Minibinder design against a bacterial Apea-like HEPN domain-containing protein

Target sequence: MKGSSFDSCRYCFPAIIMFCTAFESYLNETIEFSRTLAIKQDTNNKESILKRIDDIKKAKEIKDKIKLFYKGYDSEDVGIDTNGSTYQNLIALFRLRNEIIHYSPDMTAGNKWPIRTKEAFFKSNPKIKENTTWTTTFGAVSVAKWAHDTTIAAIRLFAKISGSQDPFGEETPYPWHW

Starting binder: MSRFFPVWKVAFYLAAGLRNLDSIERFLERLKKADDREEIRRVLREEFGVDVGEDVYEGFRDIVRLLRKEERR

Predicted complex (target, then binder):
Amino acid sequence: MKGSSFDSCRYCFPAIIMFCTAFESYLNETIEFSRTLAIKQDTNNKESILKRIDDIKKAKEIKDKIKLFYKGYDSEDVGIDTNGSTYQNLIALFRLRNEIIHYSPDMTAGNKWPIRTKEAFFKSNPKIKENTTWTTTFGAVSVAKWAHDTTIAAIRLFAKISGSQDPFGEETPYPWHW
Amino acid sequence: MSRFFPVWKVAFYLAAGLRNLDSIERFLERLKKADDREEIRRVLREEFGVDVGEDVYEGFRDIVRLLRKEERR
């Protein structure tokens, strides 16, 4: 019944999972729209587009799926900058989600920090302070807000790279209210 | 129906307001008890009036597993 650990399991960690789910859903809806359009228009590059979509869907690691997703279908497309903060935060977000999913309350005191998630997270978020354990560090409202902002940035970047309209528009999305 | 309301926005906006849901405790309790895909879909339809695709379902199934782990403590 204590606040931080109980609150993190009830709100912060579910929210982090849901932001990852939102990005995965965005990716899948986007590639299905592309598949439908390629079939309907029957363009010369239809088979190349369908092959790329299949490769995206078959990717086993989220980092590879993300890189393929942002690359687009034009051979001149550059894709996402893997050294950029948007990519690094997005990868850290998905690694954090995986740690949350595999979290065991019985093993919390003995669990090692997921080093790559820790380093990427704090590099991108220098204002967030490290606590005693990874669960108390990442089970904070500020981390749920970071996941929110990371998801927005990732989706906006894809819209920019692909020439799509920003799905959040010029106005601030629904205000974060925790 | 799916043209006007992208399923990814459902997950995004629920996450952005999760703590402020009036029925958050009821929602989480119902979600924790869901045993399969159809029960999760029913909870989302009844609580929020939305249908979800396979990938959004997967995210909620992960949340169910998380909530059940915490109950075992």

All structures and binding effects here were predicted by computer rather than measured.

1. The first candidate combined L67V and K69L in binder helix 4. Leu67 had no steady target contact, while Lys69 hydrogen-bonded to the backbone of target Ile101 and Tyr103. So here's the deal: this pair was predicted to bind far worse than the starting design, which stayed. No reliable binding pose emerged. A leucine side chain cannot donate hydrogen bonds, which may explain the loss, though L67V could also have disturbed the helix.

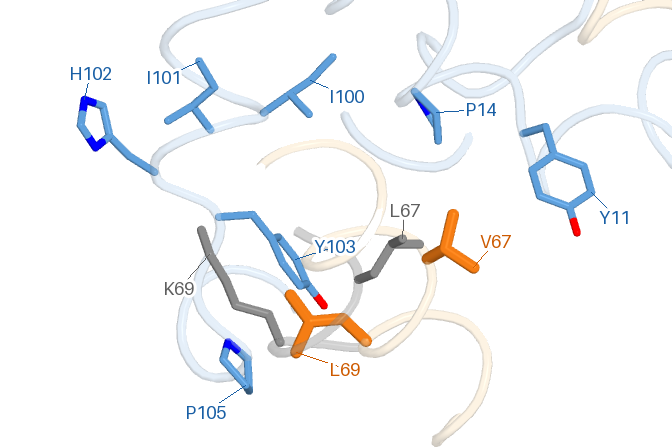
K69L and L67V near target Ile101 and Tyr103, with old side chains gray, new ones orange and target residues blue. Throughout, dashed lines are the polar contacts of just the one model drawn; the description keeps to bonds found in a majority of the models.

2. Next came E25V and G59P. In binder helix 2, Glu25 formed a salt bridge with target Arg10 and a hydrogen bond to Tyr11; in helix 4, Gly59 grazed target Ile17 and Thr21. Summary for this pair: a large predicted setback, so it was dropped. The binder could not be placed with confidence. Either change was a plausible cause, since valine removes the charge pairing and proline tends to break helices.

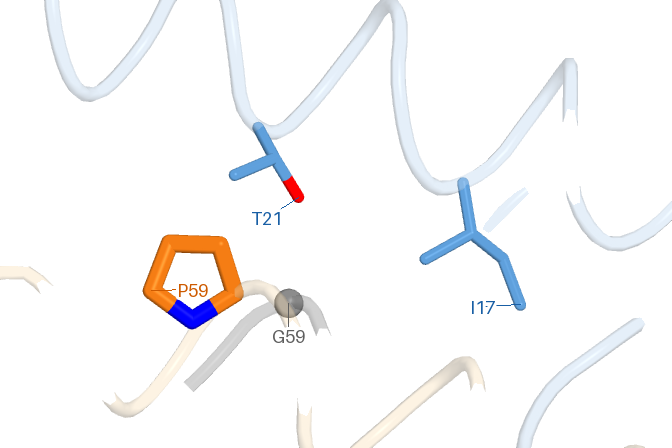
G59P overlaid on the earlier pose, beside target Ile17 and Thr21.

3. G59R replaced the same glycine, and L66N replaced a helix 4 leucine resting against target Phe13, Pro14 and Ile100. This candidate was predicted to bind less avidly than the starting design and was set aside. The binder shifted, neither new residue held a contact, and its Glu25 salt bridge and hydrogen bonds to target His177 and Trp178 disappeared. Asparagine probably suited the greasy patch poorly, although arginine's bulk may have contributed.

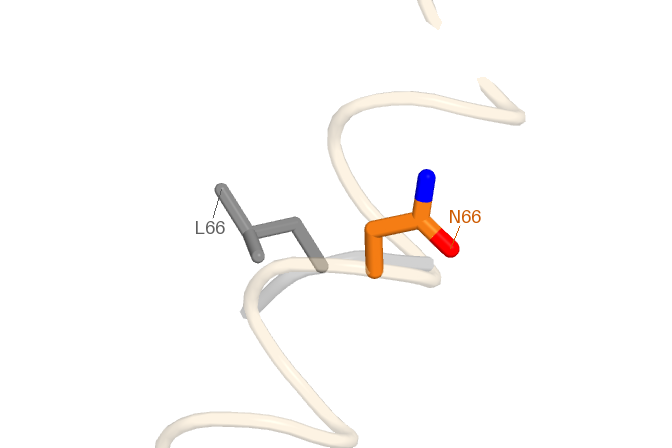
L66N, with the old binder overlaid on the new pose and no target residue near enough to draw.

4. W8F and A11E both altered binder helix 1. Trp8 nestled among target Ala22, Ser25, Tyr26, Ile155, Pro167 and Phe168, with backbone hydrogen bonds to Ser25 and Glu29; Ala11 touched target Ala22. Binding here was predicted to be far weaker, and the starting design remained. There was no convincing pose. Phenylalanine may have underfilled the pocket, or glutamate may have forced a charge into a tight nonpolar space.

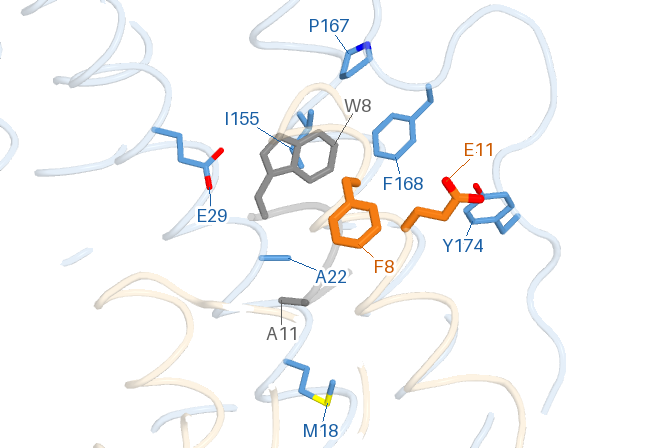
W8F and A11E overlaid on the earlier pose, with target Ala22, Ile155, Pro167 and Phe168.

5. R19I and R73E changed two binder loop residues. Arg19 lay against target Tyr11 and Trp178, while Arg73 only brushed target Tyr103 and Pro105. The upshot was worse predicted binding, so neither was kept. Ile19 met target Phe19 and Ala144 instead, and Glu73 had no lasting contact. Binder Ala15 and Ala16 lost their backbone hydrogen bonds to target Trp178, and Trp8 left target Ala22, suggesting that helix 1 sat less snugly.

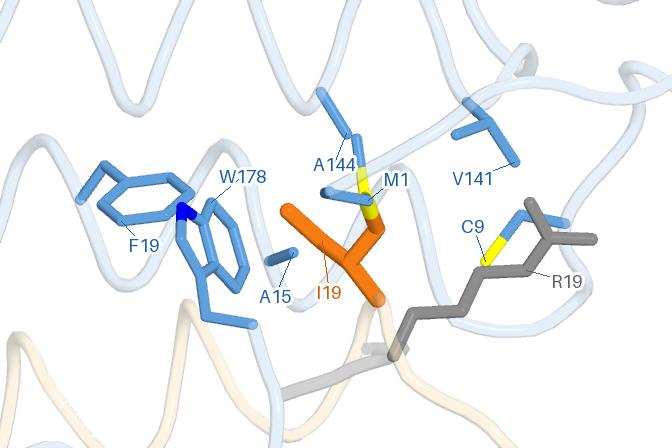
R19I, with the old binder overlaid on the new pose, near target Phe19, Ala144 and Trp178.

6. This candidate paired N20D with E70M. The binder's loop residue Asn20 touched target His177 and hydrogen-bonded to its backbone, while Glu70 in helix 4 contacted target Cys9. Summary: a predicted improvement, making this the best design so far. Met70 reached both Cys9 and Arg10 on the target. Asp20 held no steady contact, and binder Leu18 and Arg19 lost their packing against target Tyr11. Methionine's flexible nonpolar chain may have outweighed those losses, but it was not tested alone.

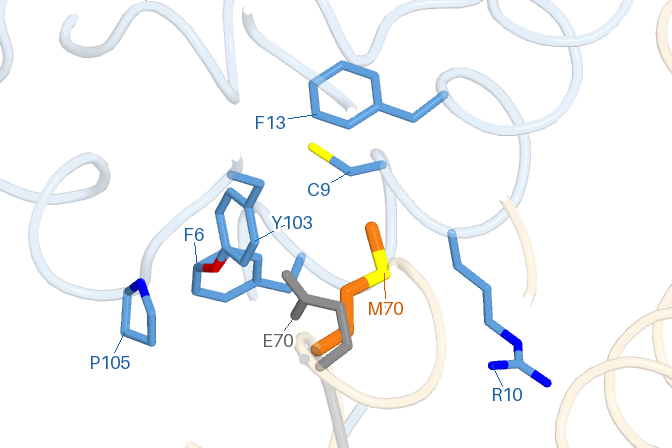
E70M beside target Cys9, Arg10, Phe13 and Tyr103.

7. Then came V7L and L28E. Val7 in binder helix 1 skimmed target Ser25, and Leu28 in helix 2 leaned on target Tyr11. The candidate was expected to bind much less avidly than candidate 6 and was discarded. Leu7 touched target Glu29 and made a backbone hydrogen bond to it, but Glu28 lost the tyrosine, and the binder's own Glu29 lost a salt bridge with target Arg10. Replacing nonpolar cover on an aromatic ring with a charge seemed the likelier problem.

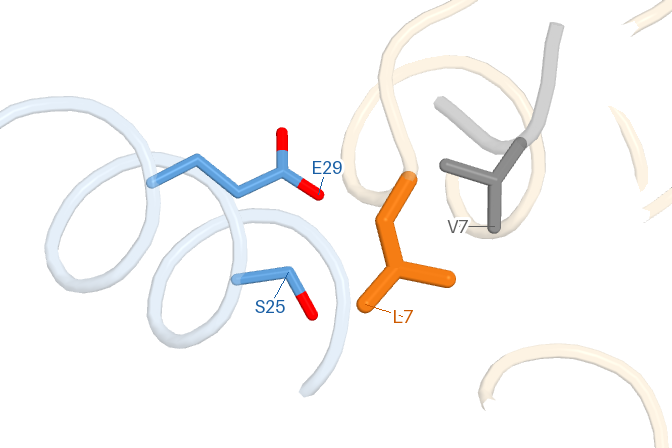
V7L, with the old binder overlaid on the new pose, beside target Ser25 and Glu29.

8. F5I changed a binder loop residue that lightly touched target Glu29. D55E lengthened a helix 4 side chain that contacted target Ser25 and hydrogen-bonded to Asn28. Predicted binding was on par with candidate 6, which stayed. Ile5 made no steady contact, and Glu55 kept the hydrogen bond, so either acid apparently served. Binder Arg19 gained a hydrogen bond to the backbone of target His177, while binder Glu29 lost its salt bridge to target Arg10.

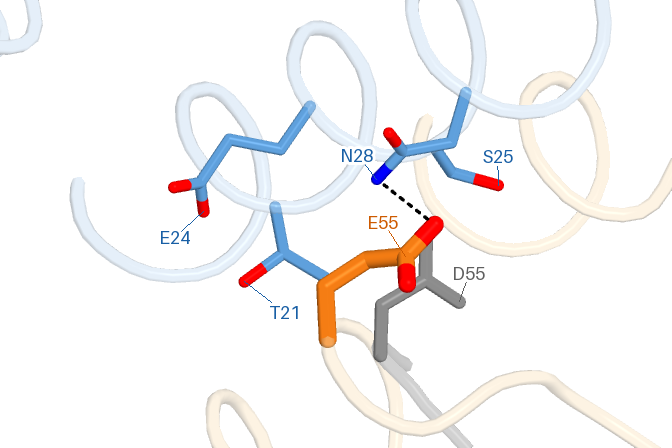
D55E near target Ser25 and Asn28.

9. F5L changed that peripheral phenylalanine again, alongside I63T in binder helix 4, where Ile63 sat against target Pro14, Ile17 and Met18. Here's how it went: predicted binding was far worse, and the pair was dropped. Leu5 had no steady contact and Thr63 retained only Pro14. Binder Leu66 picked up target Ile17, but Asp55 left target Ser25. Since F5I had been tolerated, the smaller, more polar threonine on a hydrophobic patch was the stronger suspect.

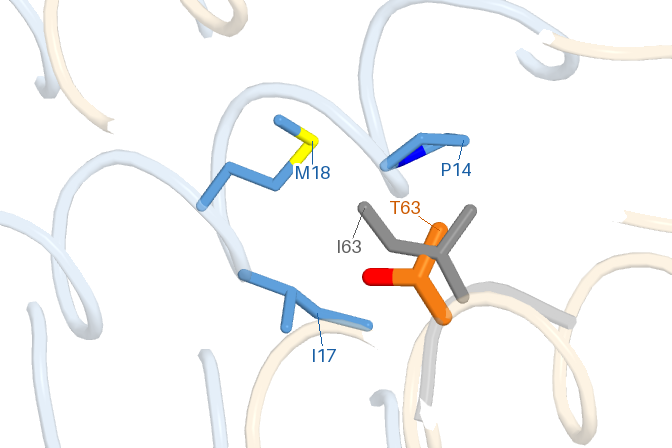
I63T with target Pro14, Ile17 and Met18.

10. L18E and I63R followed. The binder's loop residue Leu18 had no steady target contact at this stage, while Ile63 still covered target Pro14, Ile17 and Met18. In short, the prediction was a major setback, leaving candidate 6 in place. No dependable pose was found. A long, charged arginine probably fitted that nonpolar patch badly, though the glutamate could have shared the blame.

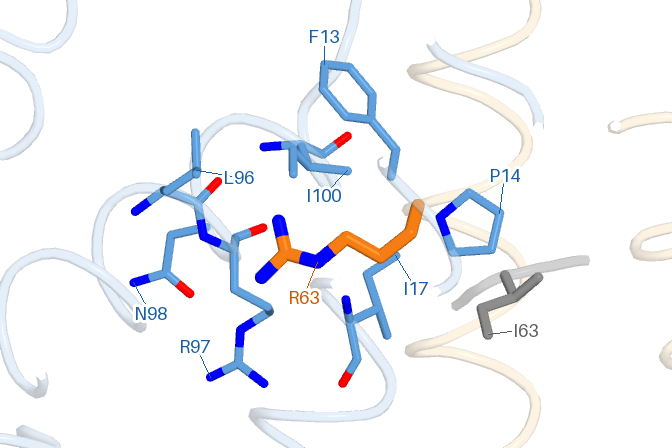
I63R overlaid on the earlier pose, near target Phe13, Pro14 and Ile17.

11. V7Y and F12L both lay in binder helix 1. Val7 made only glancing contact with target Ser25, whereas Phe12 sat among target Phe19, His148, Ile152 and Phe168. This candidate was predicted to bind more avidly and became the best design so far. Tyr7 made a backbone hydrogen bond to target Glu29. Leu12 gave up His148, kept the other partners and added target Ala22 and Tyr174. Leucine may have fitted the pocket better than a rigid ring, but the two effects could not be separated.

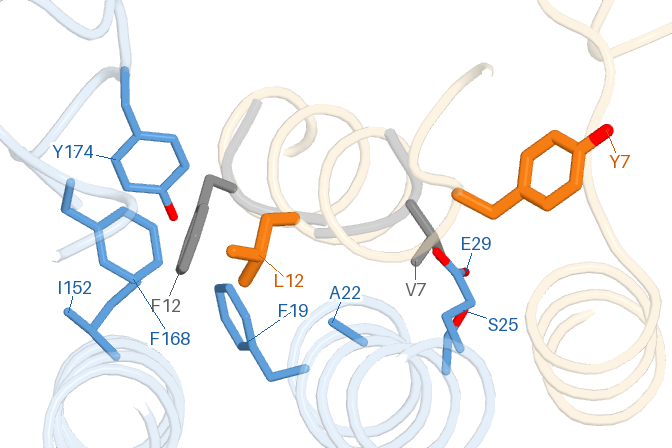
F12L and V7Y with target Phe19, Ala22, Glu29, Ile152 and Phe168.

12. K9G was combined with I63D. Lys9 in binder helix 1 hydrogen-bonded to the backbone of target Pro167, and Ile63 occupied its hydrophobic patch. Modelled binding was far weaker than for candidate 11, so neither change survived. The prediction did not settle on a trustworthy pose. Burying aspartate is costly, and glycine both removes the lysine side chain and loosens helices, so both may have hurt.

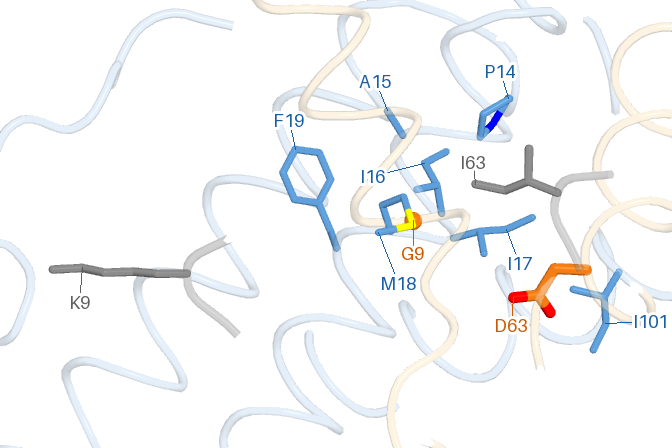
I63D and K9G overlaid on the earlier pose, with target Pro14, Ile17 and Met18.

13. L21E altered a binder loop residue with no steady target contact, and I63V trimmed the side chain facing target Pro14, Ile17 and Met18. The deal with this pair was better predicted binding, and it became the best design so far. Val63 kept all those partners, while Glu21 stayed off the target. Binder Trp8 gained packing against target Glu29, and Leu66 against target Ile17. The binder may have settled closer, though which change was responsible was unclear.

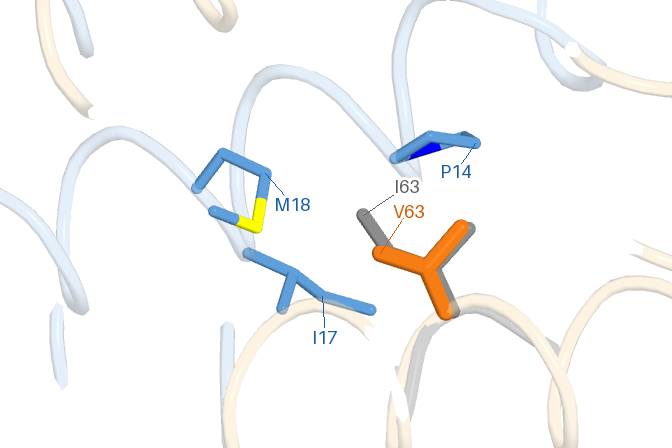
I63V against target Pro14, Ile17 and Met18.

14. Next were R19K and V63R. In the binder loop, Arg19 now just grazed target Tyr11 and His177, while Val63 filled the helix 4 contact. Summary: a severe predicted setback, so candidate 13 stayed. No reliable pose emerged. Lysine preserved the loop's charge, so the evidence pointed more toward Arg63, echoing candidate 10.

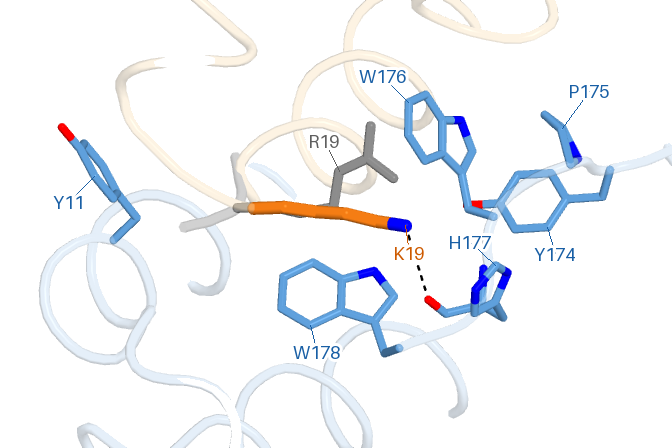
R19K near target Tyr11, His177 and Trp178.

15. Y7R and D20L came together. Binder Tyr7 had its backbone hydrogen bond to target Glu29, and Asp20 now rested on target Tyr11. The candidate was predicted to bind much less avidly and was not kept. Arg7 retained the backbone bond, but Leu20 lost its contact. Binder Trp8 left target Glu29 and Met70 left target Tyr103, although Lys69 gained a hydrogen bond to the Tyr103 backbone. These modest shifts did not readily explain so large a drop.

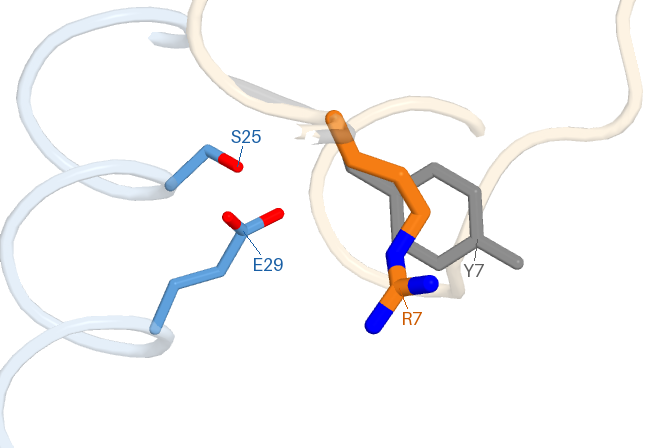
Y7R beside target Ser25 and Glu29.

16. L18I changed the binder loop leucine, now touching target Pro14 and Ala15, while V63I restored isoleucine against target Pro14, Ile17 and Met18. Predicted binding was on par with candidate 13, which was retained. Both residues kept their partners, Ile18 added target Tyr11, and binder Asp20 gained a hydrogen bond to that tyrosine. Both sites apparently accepted similar branched hydrophobic side chains.

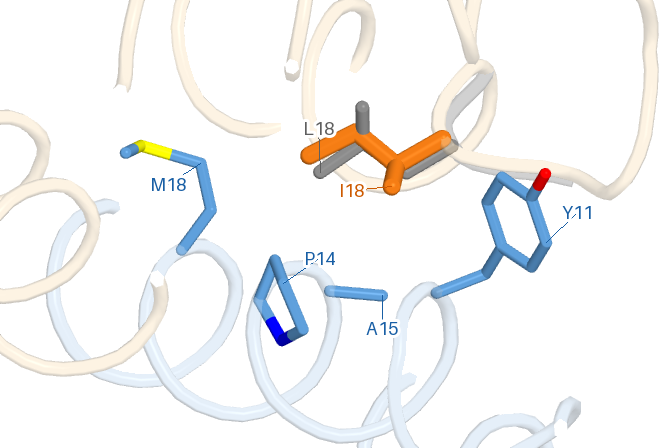
L18I with target Tyr11, Pro14, Ala15 and Met18.

The best design overall was candidate 13, carrying V7Y, F12L, N20D, L21E, I63V and E70M. It had a confidently modelled interface and was predicted to bind far better than the start.

Final binder: MSRFFPYWKVALYLAAGLRDEDSIERFLERLKKADDREEIRRVLREEFGVDVGEDVYEGFRDVVRLLRKMERR

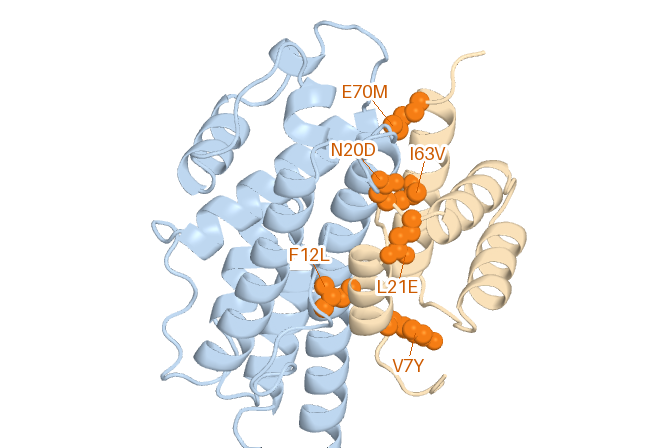
The final complex, with the target pale blue, the binder pale orange and side chains that differ from the start shown as orange spheres.

For this target, the predictions favored nonpolar packing from two binder helices. In helix 1, that meant Trp8 against target Tyr26, Ile155, Pro167 and Phe168, a small Ala11 against Ala22, and Leu12 against Phe19, Ile152 and Phe168. In helix 4, it meant valine or isoleucine at 63 on target Pro14, Ile17 and Met18, Leu66 against Phe13 and Ile100, and Met70 against Cys9, Arg10 and Tyr103. Leucine or isoleucine at binder position 18 and leucine at 28 added further cover.

Around that packing, the favored designs kept polar partners: binder Glu25 for target Arg10, an acid at 55 for Asn28, and Lys9 and Lys69 for the backbone of target Pro167 and Ile101. The clearest thing to avoid was a polar or charged residue at binder position 63. Candidates with glutamate at 11, 18 or 28, asparagine at 66, or helix-weakening changes at 9 or 59 also fared poorly in the predictions, though every change was tested with a partner, so each single-position lesson remained an inference.